User: A tryptophan sits on a strand of the bacterial D-alanyl-D-alanine carboxypeptidase, at a site that also takes in a helix and nearby loops. What does a nanobody need in order to fit there?

The target sequence is: MTLAQALQNSSAPPDILATQTLIELEFWNFSGEIQSGFLVAHRELETEIRAIFADVLVAQFPIFQMLPVSEFRWSDGVSMAQNNTSAFNYRRKVGKTALSYHATGRAIDINPRQNPYICGDLVLPPGAFYNSETPGTLTENGAVVRAFESRGWVWGGRWQQIQDFHHFEKPAG

The starting nanobody is: QLQLVESGGGLVQAGGSMRLSCAASRNIRHYLQGWHRQAPGKQRELVAKIGGDVTVYADSVKGRFTISRDNTKNTVYLQMNSLKVEDTAVYYCAANRKILGGEYWGQGTQVTVSS

Folding the sequences together gives this model.
């Protein structure tokens, strides 16, 4: 897969697309096999993303799949429902007009079906359930959250008004 | 049931090199594999790990030791260069596959580095 294929049909401005890079990573799947996947992310984050996912692999934390959101026609809802681990998607925050950190390749979602977005009665993806004992679930004392937070990423699972358990973001400076 | 057999240990002078091998009884492609060591009177410590294309090393061996894997031979290697007396230990091969359960250890091979 090339970067051009991974960004196909994006509505993002050309100057945002020019900041993105394609990162091939290895991960353990839920069958206990190592497979390859792809993230599109801001190129300045590539080195630390590779280091984070090396820690994730050593911890043997299972990931369901890892595909560019273009494989889901840029639909965040479809990507989440298919339990896709993803980064770049030029879109607004859920229920807001502001751009998501995904819109600049500065956020990563991991296993949304094990790690839902929860705001009041709204659960995304629909039917997802958070159980800290289930494989592929992010927890505050877990190796994956530690791998991100030790490198200055913010985990949405610590938020108070909403909990975005799948979400990690690295705001610019 | 995965069986691991270490080989290649022995006596070597400080500054020398040695290669350890860990032969597995079946395919190891989907295992996190590694080498650990235990010096007399000390706790067992990680030396190196390999999973897929990812390698991790203890700080004390970085730049001197290299872990590698040949999946066609079901074998993991530890190349040890610039050996020091403090590298003297029993070296154990390990493999695990956390999501399916199972942690496997070899019987160990002695490495002795003389000054």
């Amino acid at each position: 897969m090339t970067l051009a294929q991974a960004l196909q049909n994006s509505s993002a401005p050309p100057d945002i697309l020019a900041t993105q890079t394609l990162i091939e990573l290895e991960f353990w799947n839920f069958s206990g096999e190592i497979q390859s996947g792809f993230l599109v992310a801001h190129r300045e984050l590539e080195t630390e993303i590779r280091a984070i996912f090396a820690d994730v692999l050593v911890a043997q934390f299972p990931i369901f799949q890892m595909l560019p959101v273009s494989e889901f026609r840029w639909s965040d809802g479809v990507s989440m429902a298919q339990n896709n681990t993803s980064a770049f998607n030029y879109r607004r925050k859920v229920g807001k007009t502001a751009l998501s950190y995904h819109a600049t390749g500065r956020a990563i979602d991991i296993n949304p079906r094990q790690n839902p977005y929860i705001c009041g009665d709204l659960v995304l993806p629909p039917g997802a359930f958070y159980n800290s004992e289930t494989p592929g679930t992010l927890t505050e004392n877990g190796a994956v959250v530690r791998a991100f937070e030790s490198r200055g990423w913010v985990w949405g699972g610590r938020w108070q008004q909403i909990q975005d358990f799948h979400h990690f973001e690295k705001p610019a400076g | 049931q995965l069986q691991l057999v270490e080989s290649g240990g022995g006596l070597v002078q400080a500054g020398g090199s040695m290669r350890l091998s860990c032969a597995a009884s079946r395919n190891i492609r989907h295992y996190l594999q590694g080498w650990h060591r235990q010096a007399p009177g000390k706790q067992r410590e990680l030396v190196a790990k390999i999973g897929g294309d990812v390698t991790v090393y203890a700080d004390s061996v970085k730049g001197r030791f290299t872990i590698s894997r040949d999946n066609t031979k079901n074998t993991v290697y530890l190349q040890m260069n610039s050996l020091k007396v403090e590298d003297t230990a029993v070296y154990y091969c390990a493999a695990n596959r956390k999501i399916l359960g199972g942690e496997y250890w070899g019987q160990g091979t002695q490495v002795t580095v003389s000054s």

Model: We can compare each variant with the working design, meaning the best one so far. All structures and effects on binding here are computed estimates, untested by experiment. Residues are numbered sequentially along each chain, not by an antibody scheme.

User: Is the Val54Tyr variant, in CDR2, a stronger binder than the starting design?

Model: No, it is predicted to be weaker. Neither nanobody can be placed reliably on the target, so contacts cannot explain why the large aromatic side chain fares worse. The start remains the working design.

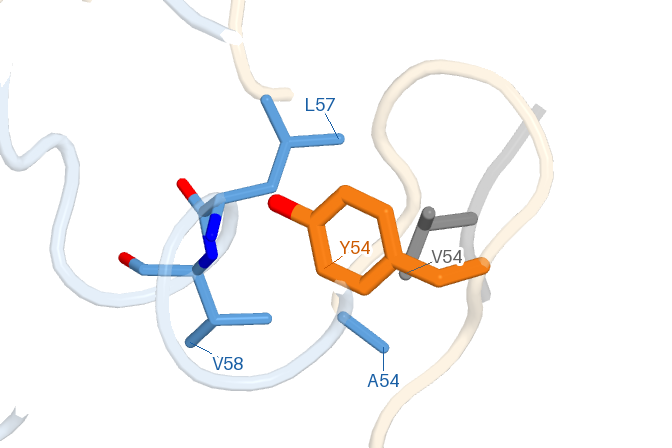
Val54Tyr is shown near target Ala54, Leu57 and Val58, with the old side chain gray, the new one orange and target residues blue. Dashes in these pictures mark polar contacts in a single prediction; the description keeps to bonds found in a majority of the models.

User: Does combining His30Asn in CDR1 with Arg97Ala in CDR3 weaken or strengthen the association?

Model: It greatly strengthens the predicted association, and the nanobody now has a well-defined placement. Its Asn30 rests against target Glu33 and hydrogen-bonds to the backbone of target Ile34, while its Ala97 grazes target Gln60. A small amide may suit that strand, and removing a long, charged arginine may ease the fit, but this design cannot separate the two effects. Both substitutions enter the working design.

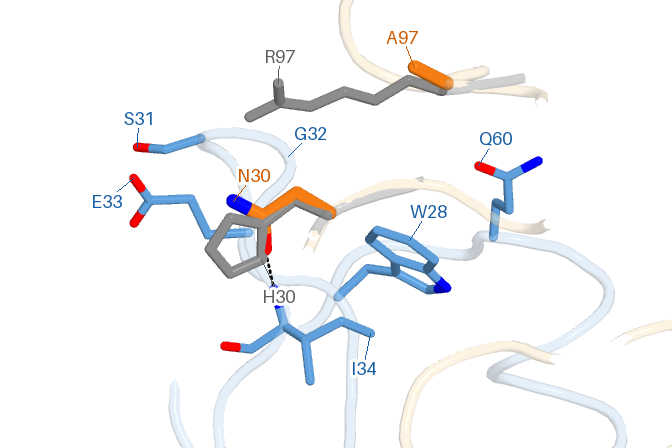
His30Asn and Arg97Ala are shown with target residues including Trp28, Glu33, Ile34 and Gln60.

User: Is binding increased, decreased or unchanged by Val54Ile?

Model: Predicted binding is decreased, so valine stays. Both side chains lie against Ala54 and Leu57 on the target helix. Isoleucine's extra carbon brings no new partner, and the contacts do not explain the loss.

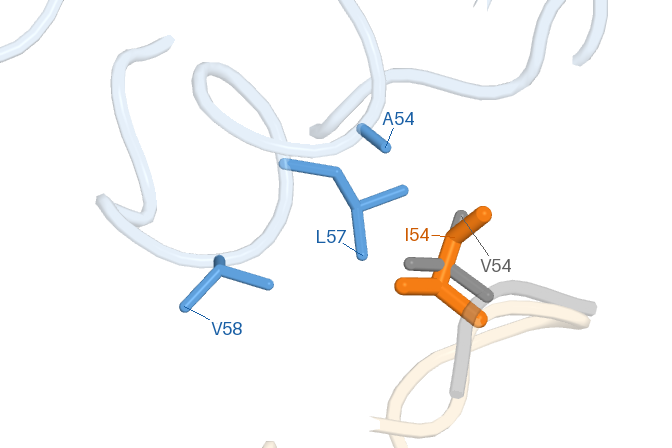
Val54Ile is shown beside target Ala54, Leu57 and Val58.

User: Is Gly52Thr, in CDR2, affinity-enhancing, affinity-reducing or neutral?

Model: It is predicted to be strongly affinity-reducing. Binder Gly52 lightly brushes target Glu26 and Ile34, whereas the threonine variant has no dependable placement. A branched side chain may crowd this spot, or the loop may need glycine's backbone freedom. Glycine is kept.

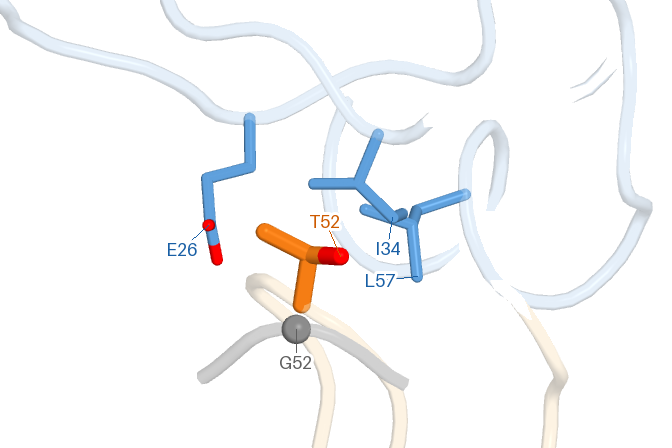
Gly52Thr is laid onto the working design's pose, near target Glu26, Ile34 and Leu57.

User: Is binding worse or better with Leu32Ile in CDR1 plus Gly51Gln in CDR2?

Model: Far worse in the predictions, and neither is kept. In the working design, Leu32 sits against target Val58 and Gln60, and Gly51 just reaches target Leu57. With both changed, the binding geometry becomes uncertain. Altered branching could spoil the leucine's fit, or a polar glutamine could be unwelcome beside the hydrophobic helix face.

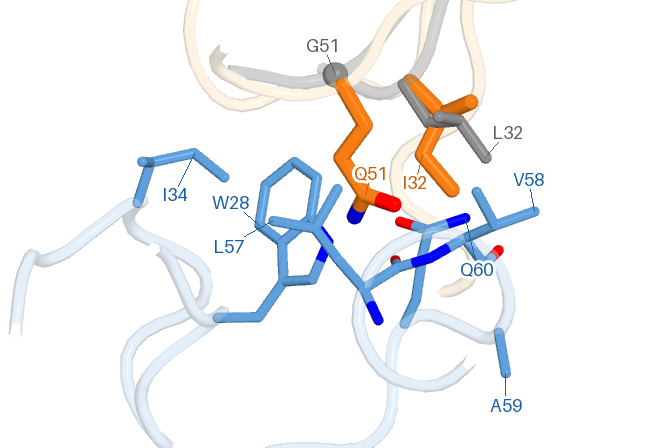
Leu32Ile and Gly51Gln are overlaid on the working design's pose, near target Trp28, Leu57, Val58 and Gln60.

User: What's the likely effect of Leu100Tyr in CDR3?

Model: A loss in binding is expected, so leucine stays. It skims target Ser31 and Gly32, while tyrosine finds no lasting partner. Binder Ile99 picks up target Ser31 but leaves Trp28 and Pro62, and binder Leu32 loses target Val58. The cost may therefore come from disturbed hydrophobic contacts elsewhere.

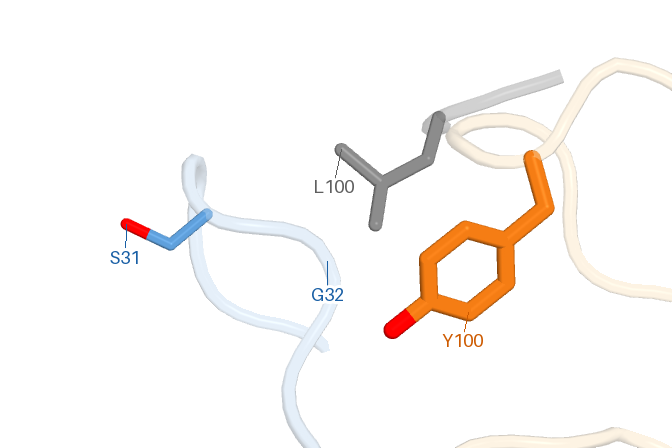
Leu100Tyr is shown with target Ser31 and Gly32.

User: Is the Gln33Ile variant, in CDR1, a stronger binder than the working design?

Model: No, it is predicted to be about equivalent. Neither the polar glutamine nor the hydrophobic isoleucine consistently meets the target, which may be why the swap matters so little. The working design keeps Gln33.

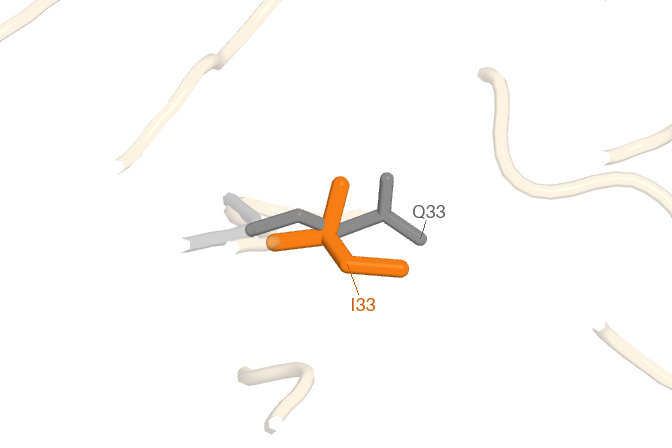
Gln33Ile is shown with no target residue close enough to draw.

User: Does Val54Ser weaken or strengthen the association?

Model: It sharply weakens the modeled association and is not adopted. Valine covers target Ala54 and Leu57, but with serine the nanobody finds no convincing position. A small hydroxyl side chain probably offers too little nonpolar surface for this part of the helix.

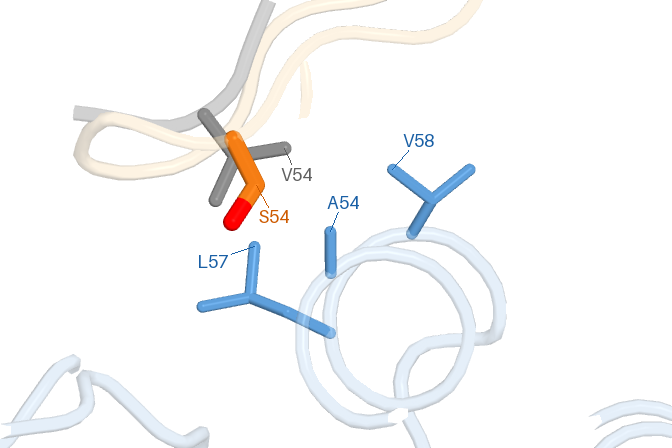
Val54Ser is shown beside target Ala54, Leu57 and Val58.

User: How would you classify binding with Lys98Asp in CDR3: increased, decreased or unchanged?

Model: Greatly decreased, by prediction. Binder Lys98 hydrogen-bonds to the backbone of target Ala59, lies along target Gln60 and bonds to that glutamine through its own backbone. The aspartate variant cannot be placed with confidence. Being short and negative, aspartate plausibly replaces neither lysine's reach nor its hydrogen-bond donor. Lysine stays.

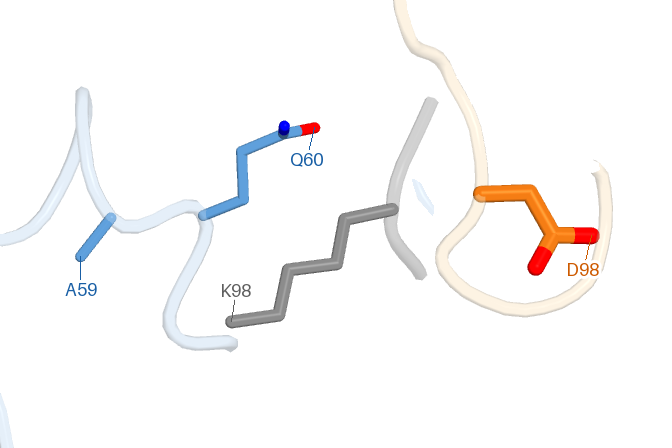
Lys98Asp is laid onto the working design's pose beside target Ala59 and Gln60.

User: Would you call Arg29Asp with Tyr31Lys, both in CDR1, affinity-enhancing, affinity-reducing or neutral?

Model: Strongly affinity-reducing in the models, so both are set aside. Beforehand, binder Arg29 makes only glancing contact with target Ile34, as does binder Tyr31 with target Trp28. Afterward, the complex is poorly defined. The charge reversal or the lost aromatic ring could be responsible, but such light contacts do not settle it.

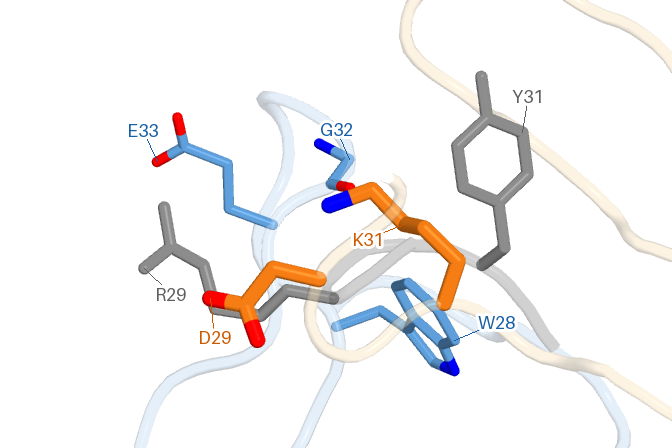
Arg29Asp and Tyr31Lys are overlaid on the working design's pose, near target Trp28, Gly32 and Glu33.

User: Is binding worse or better with Gly102Glu in CDR3?

Model: Predicted binding is better, and Glu102 joins the working design. Neither residue keeps in contact with the target, and binder Lys98 even loses its hydrogen bond to the backbone of target Ala59. The contacts leave this gain unexplained.

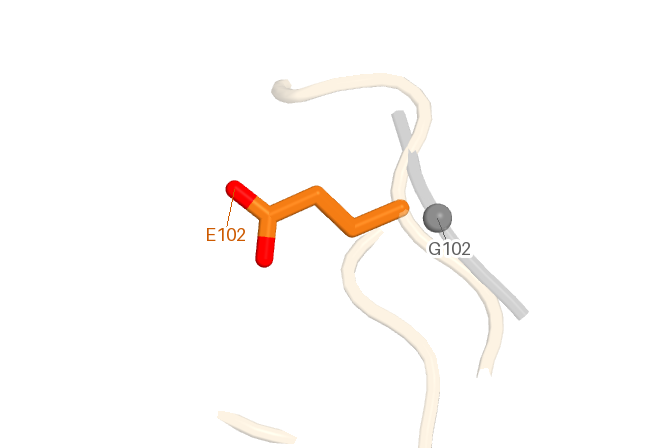
Gly102Glu is shown with no target residue near enough to draw.

User: What's the likely effect of Asp53Ser in CDR2?

Model: A gain in binding is expected. Binder Asp53 hydrogen-bonds through its backbone to target Glu26, but also brings two negative charges close together. Serine keeps the backbone bond and adds one from its hydroxyl. Trading repulsion for a hydrogen bond probably explains the gain, and Ser53 is carried forward.

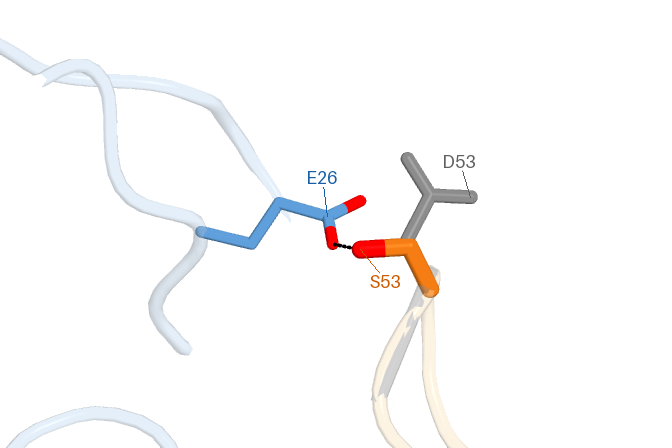
Asp53Ser is shown beside target Glu26.

User: Is the Gly52Arg variant a stronger binder than the working design?

Model: No, it is predicted to be far weaker. Glycine lies just within reach of target Glu26, Ile34 and Leu57, and with arginine no reliable arrangement emerges. Although a positive charge might seem to suit Glu26, bulk or lost flexibility may outweigh any attraction. Glycine remains.

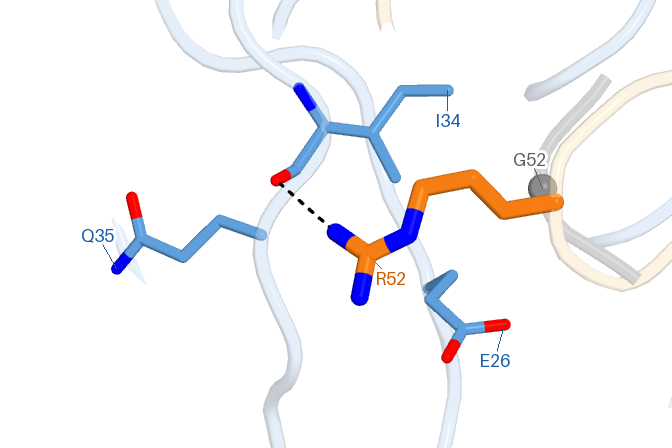
Gly52Arg is shown with target Glu26, Ile34 and Gln35.

User: Does Asn30Asp weaken or strengthen the association?

Model: It weakens the computed association a great deal, so asparagine stays. Aspartate has nearly the same shape, and still meets target Glu33 and hydrogen-bonds to the backbone of target Ile34. However, it puts a negative charge beside Glu33, and binder Ile99 loses contact with target Trp28. Charge repulsion is the likeliest cause.

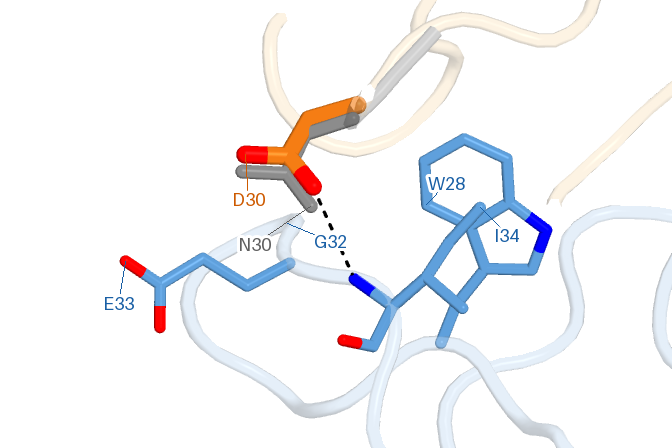
Asn30Asp is shown with target Trp28, Gly32, Glu33 and Ile34.

User: Does Val54Trp leave binding increased, decreased or unchanged?

Model: Predicted binding is greatly decreased. Valine's fit against target Ala54 and Leu57 gives way to an uncertain placement of the whole nanobody. Since tyrosine, isoleucine and serine also fare worse, this position appears to need a side chain both compact and nonpolar. Valine is retained.

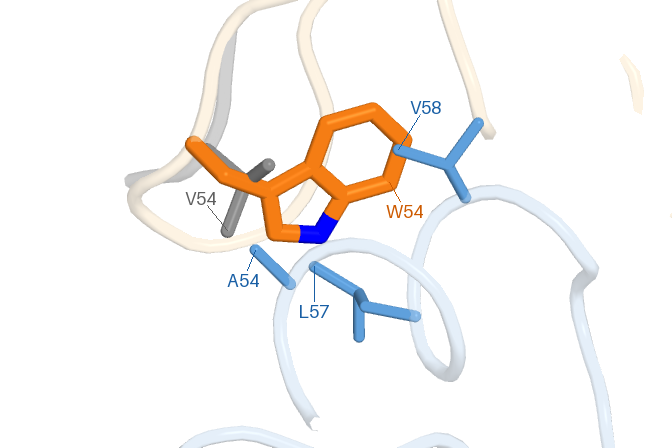
Val54Trp is laid onto the working design's pose beside target Ala54, Leu57 and Val58.

User: How would you categorize Gly51Val: affinity-enhancing, affinity-reducing or neutral?

Model: Strongly affinity-enhancing, by prediction. Glycine only brushes target Ile34 and Leu57, whereas valine nestles against target Trp28, Leu57 and Val58, apparently filling a hydrophobic gap between strand and helix. Binder Arg29 also gains a hydrogen bond to the backbone of target Ile34, and binder Lys49 now meets target Val58. The longer, polar glutamine may suit this gap less well, though its pairing with Leu32Ile leaves that open. Val51 enters the working design.

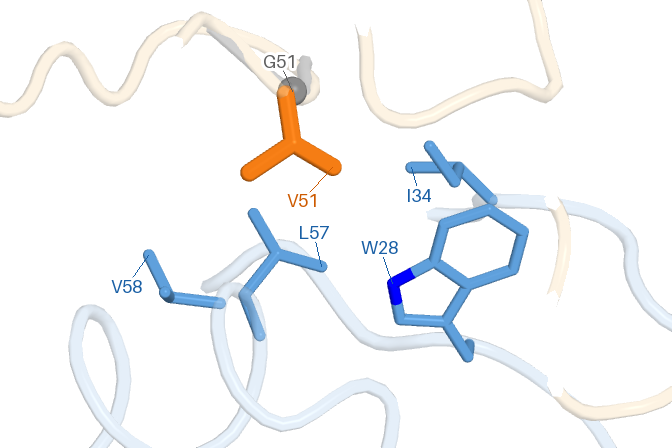
Gly51Val is shown among target Trp28, Ile34, Leu57 and Val58.

User: Is binding worse or better with Ala97Arg and Ile99Leu together in CDR3?

Model: Neither; predicted binding is about unchanged. Alanine grazes target Trp28 and Gln60, while arginine lies against Trp28 and hydrogen-bonds to the backbone of target Gly32. Isoleucine meets target Trp28, Gly32 and Pro62, while leucine meets Phe30, Pro62 and Pro135. Binder Lys98 also regains its bond to the backbone of target Ala59. Gains and losses may cancel, and arginine at position 97 seems tolerable in this setting. The working design keeps Ala97 and Ile99.

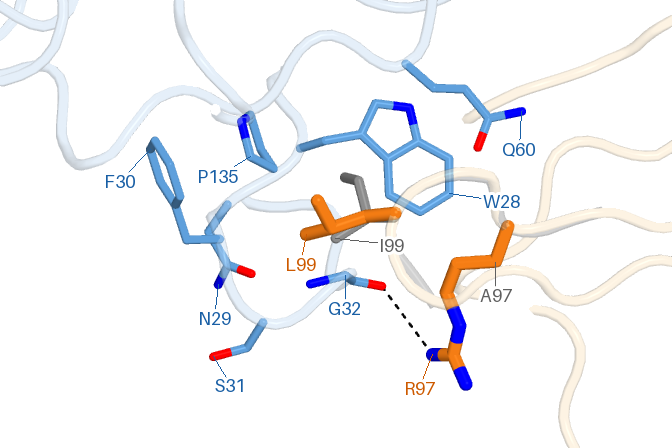
Ala97Arg and Ile99Leu are shown with target residues including Trp28, Phe30, Gly32, Gln60 and Pro135.

User: What's the likely effect of Gly52Glu?

Model: A loss in binding is expected. Glutamate presses against target Glu26, Ile34 and Leu57, which glycine only skims, but sets its negative charge near Glu26. Binder Val54 and Val56 gain contact with target Val58, and binder Leu100 with target Gly32. Against that, binder Ser53 loses its hydrogen bonds to Glu26, and Val54 leaves target Leu57. Repulsion and lost bonds probably outweigh the added contact, and glycine stays.

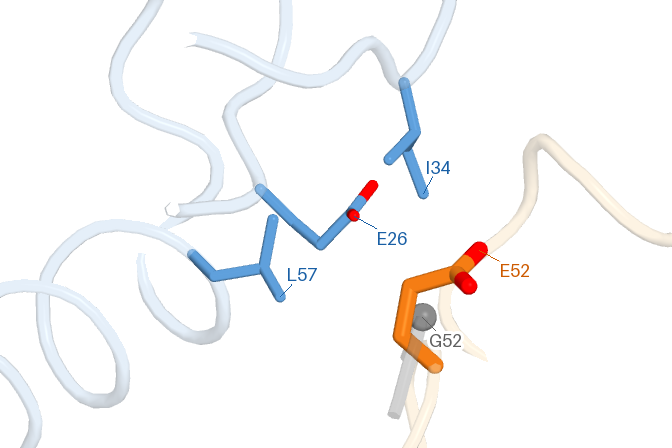
Gly52Glu is shown with target Glu26, Ile34 and Leu57.

User: Which design comes out best overall?

Model: The one carrying His30Asn, Gly51Val, Asp53Ser, Arg97Ala and Gly102Glu. It is predicted to bind far better than the start, and its interface is modeled with confidence.

Its sequence is: QLQLVESGGGLVQAGGSMRLSCAASRNIRNYLQGWHRQAPGKQRELVAKIVGSVTVYADSVKGRFTISRDNTKNTVYLQMNSLKVEDTAVYYCAANAKILGEEYWGQGTQVTVSS

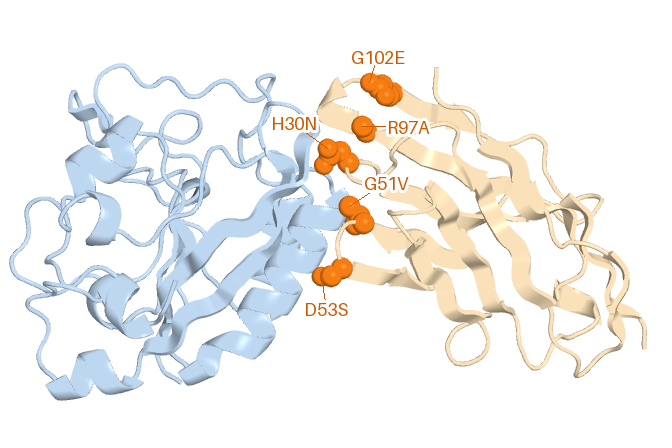
The whole final complex is shown with the target pale blue, the binder pale orange and the side chains that differ from the start as orange spheres.

User: So what does this target want from a binder?

Model: The predictions favor compact hydrophobic side chains over the target's Trp28 and the helix face formed by Ala54, Leu57 and Val58. Binder Val51 bridges tryptophan and helix, Val54 covers the helix, and Leu32 and Lys49 meet target Val58. From CDR3, Ile99 lies against target Trp28, Gly32 and Pro62.

Around that core, they favor hydrogen bonds, with neutral polar groups beside the target's acids: binder Ser53 at Glu26, and binder Asn30 next to Glu33. Binder Asn30 and Arg29 bond to the backbone of target Ile34, while binder Asn96 and the Lys98 backbone hold target Gln60. Binder Glu102 is also favored, for no evident structural reason.

In the binder, the predictions argue against aspartate at positions 30, 53 and 98, against anything larger or more polar than valine at 54, and against tyrosine at 100. The neighboring CDR2 glycines call for opposite treatment: position 51 is best filled with valine, while position 52 is best left as glycine.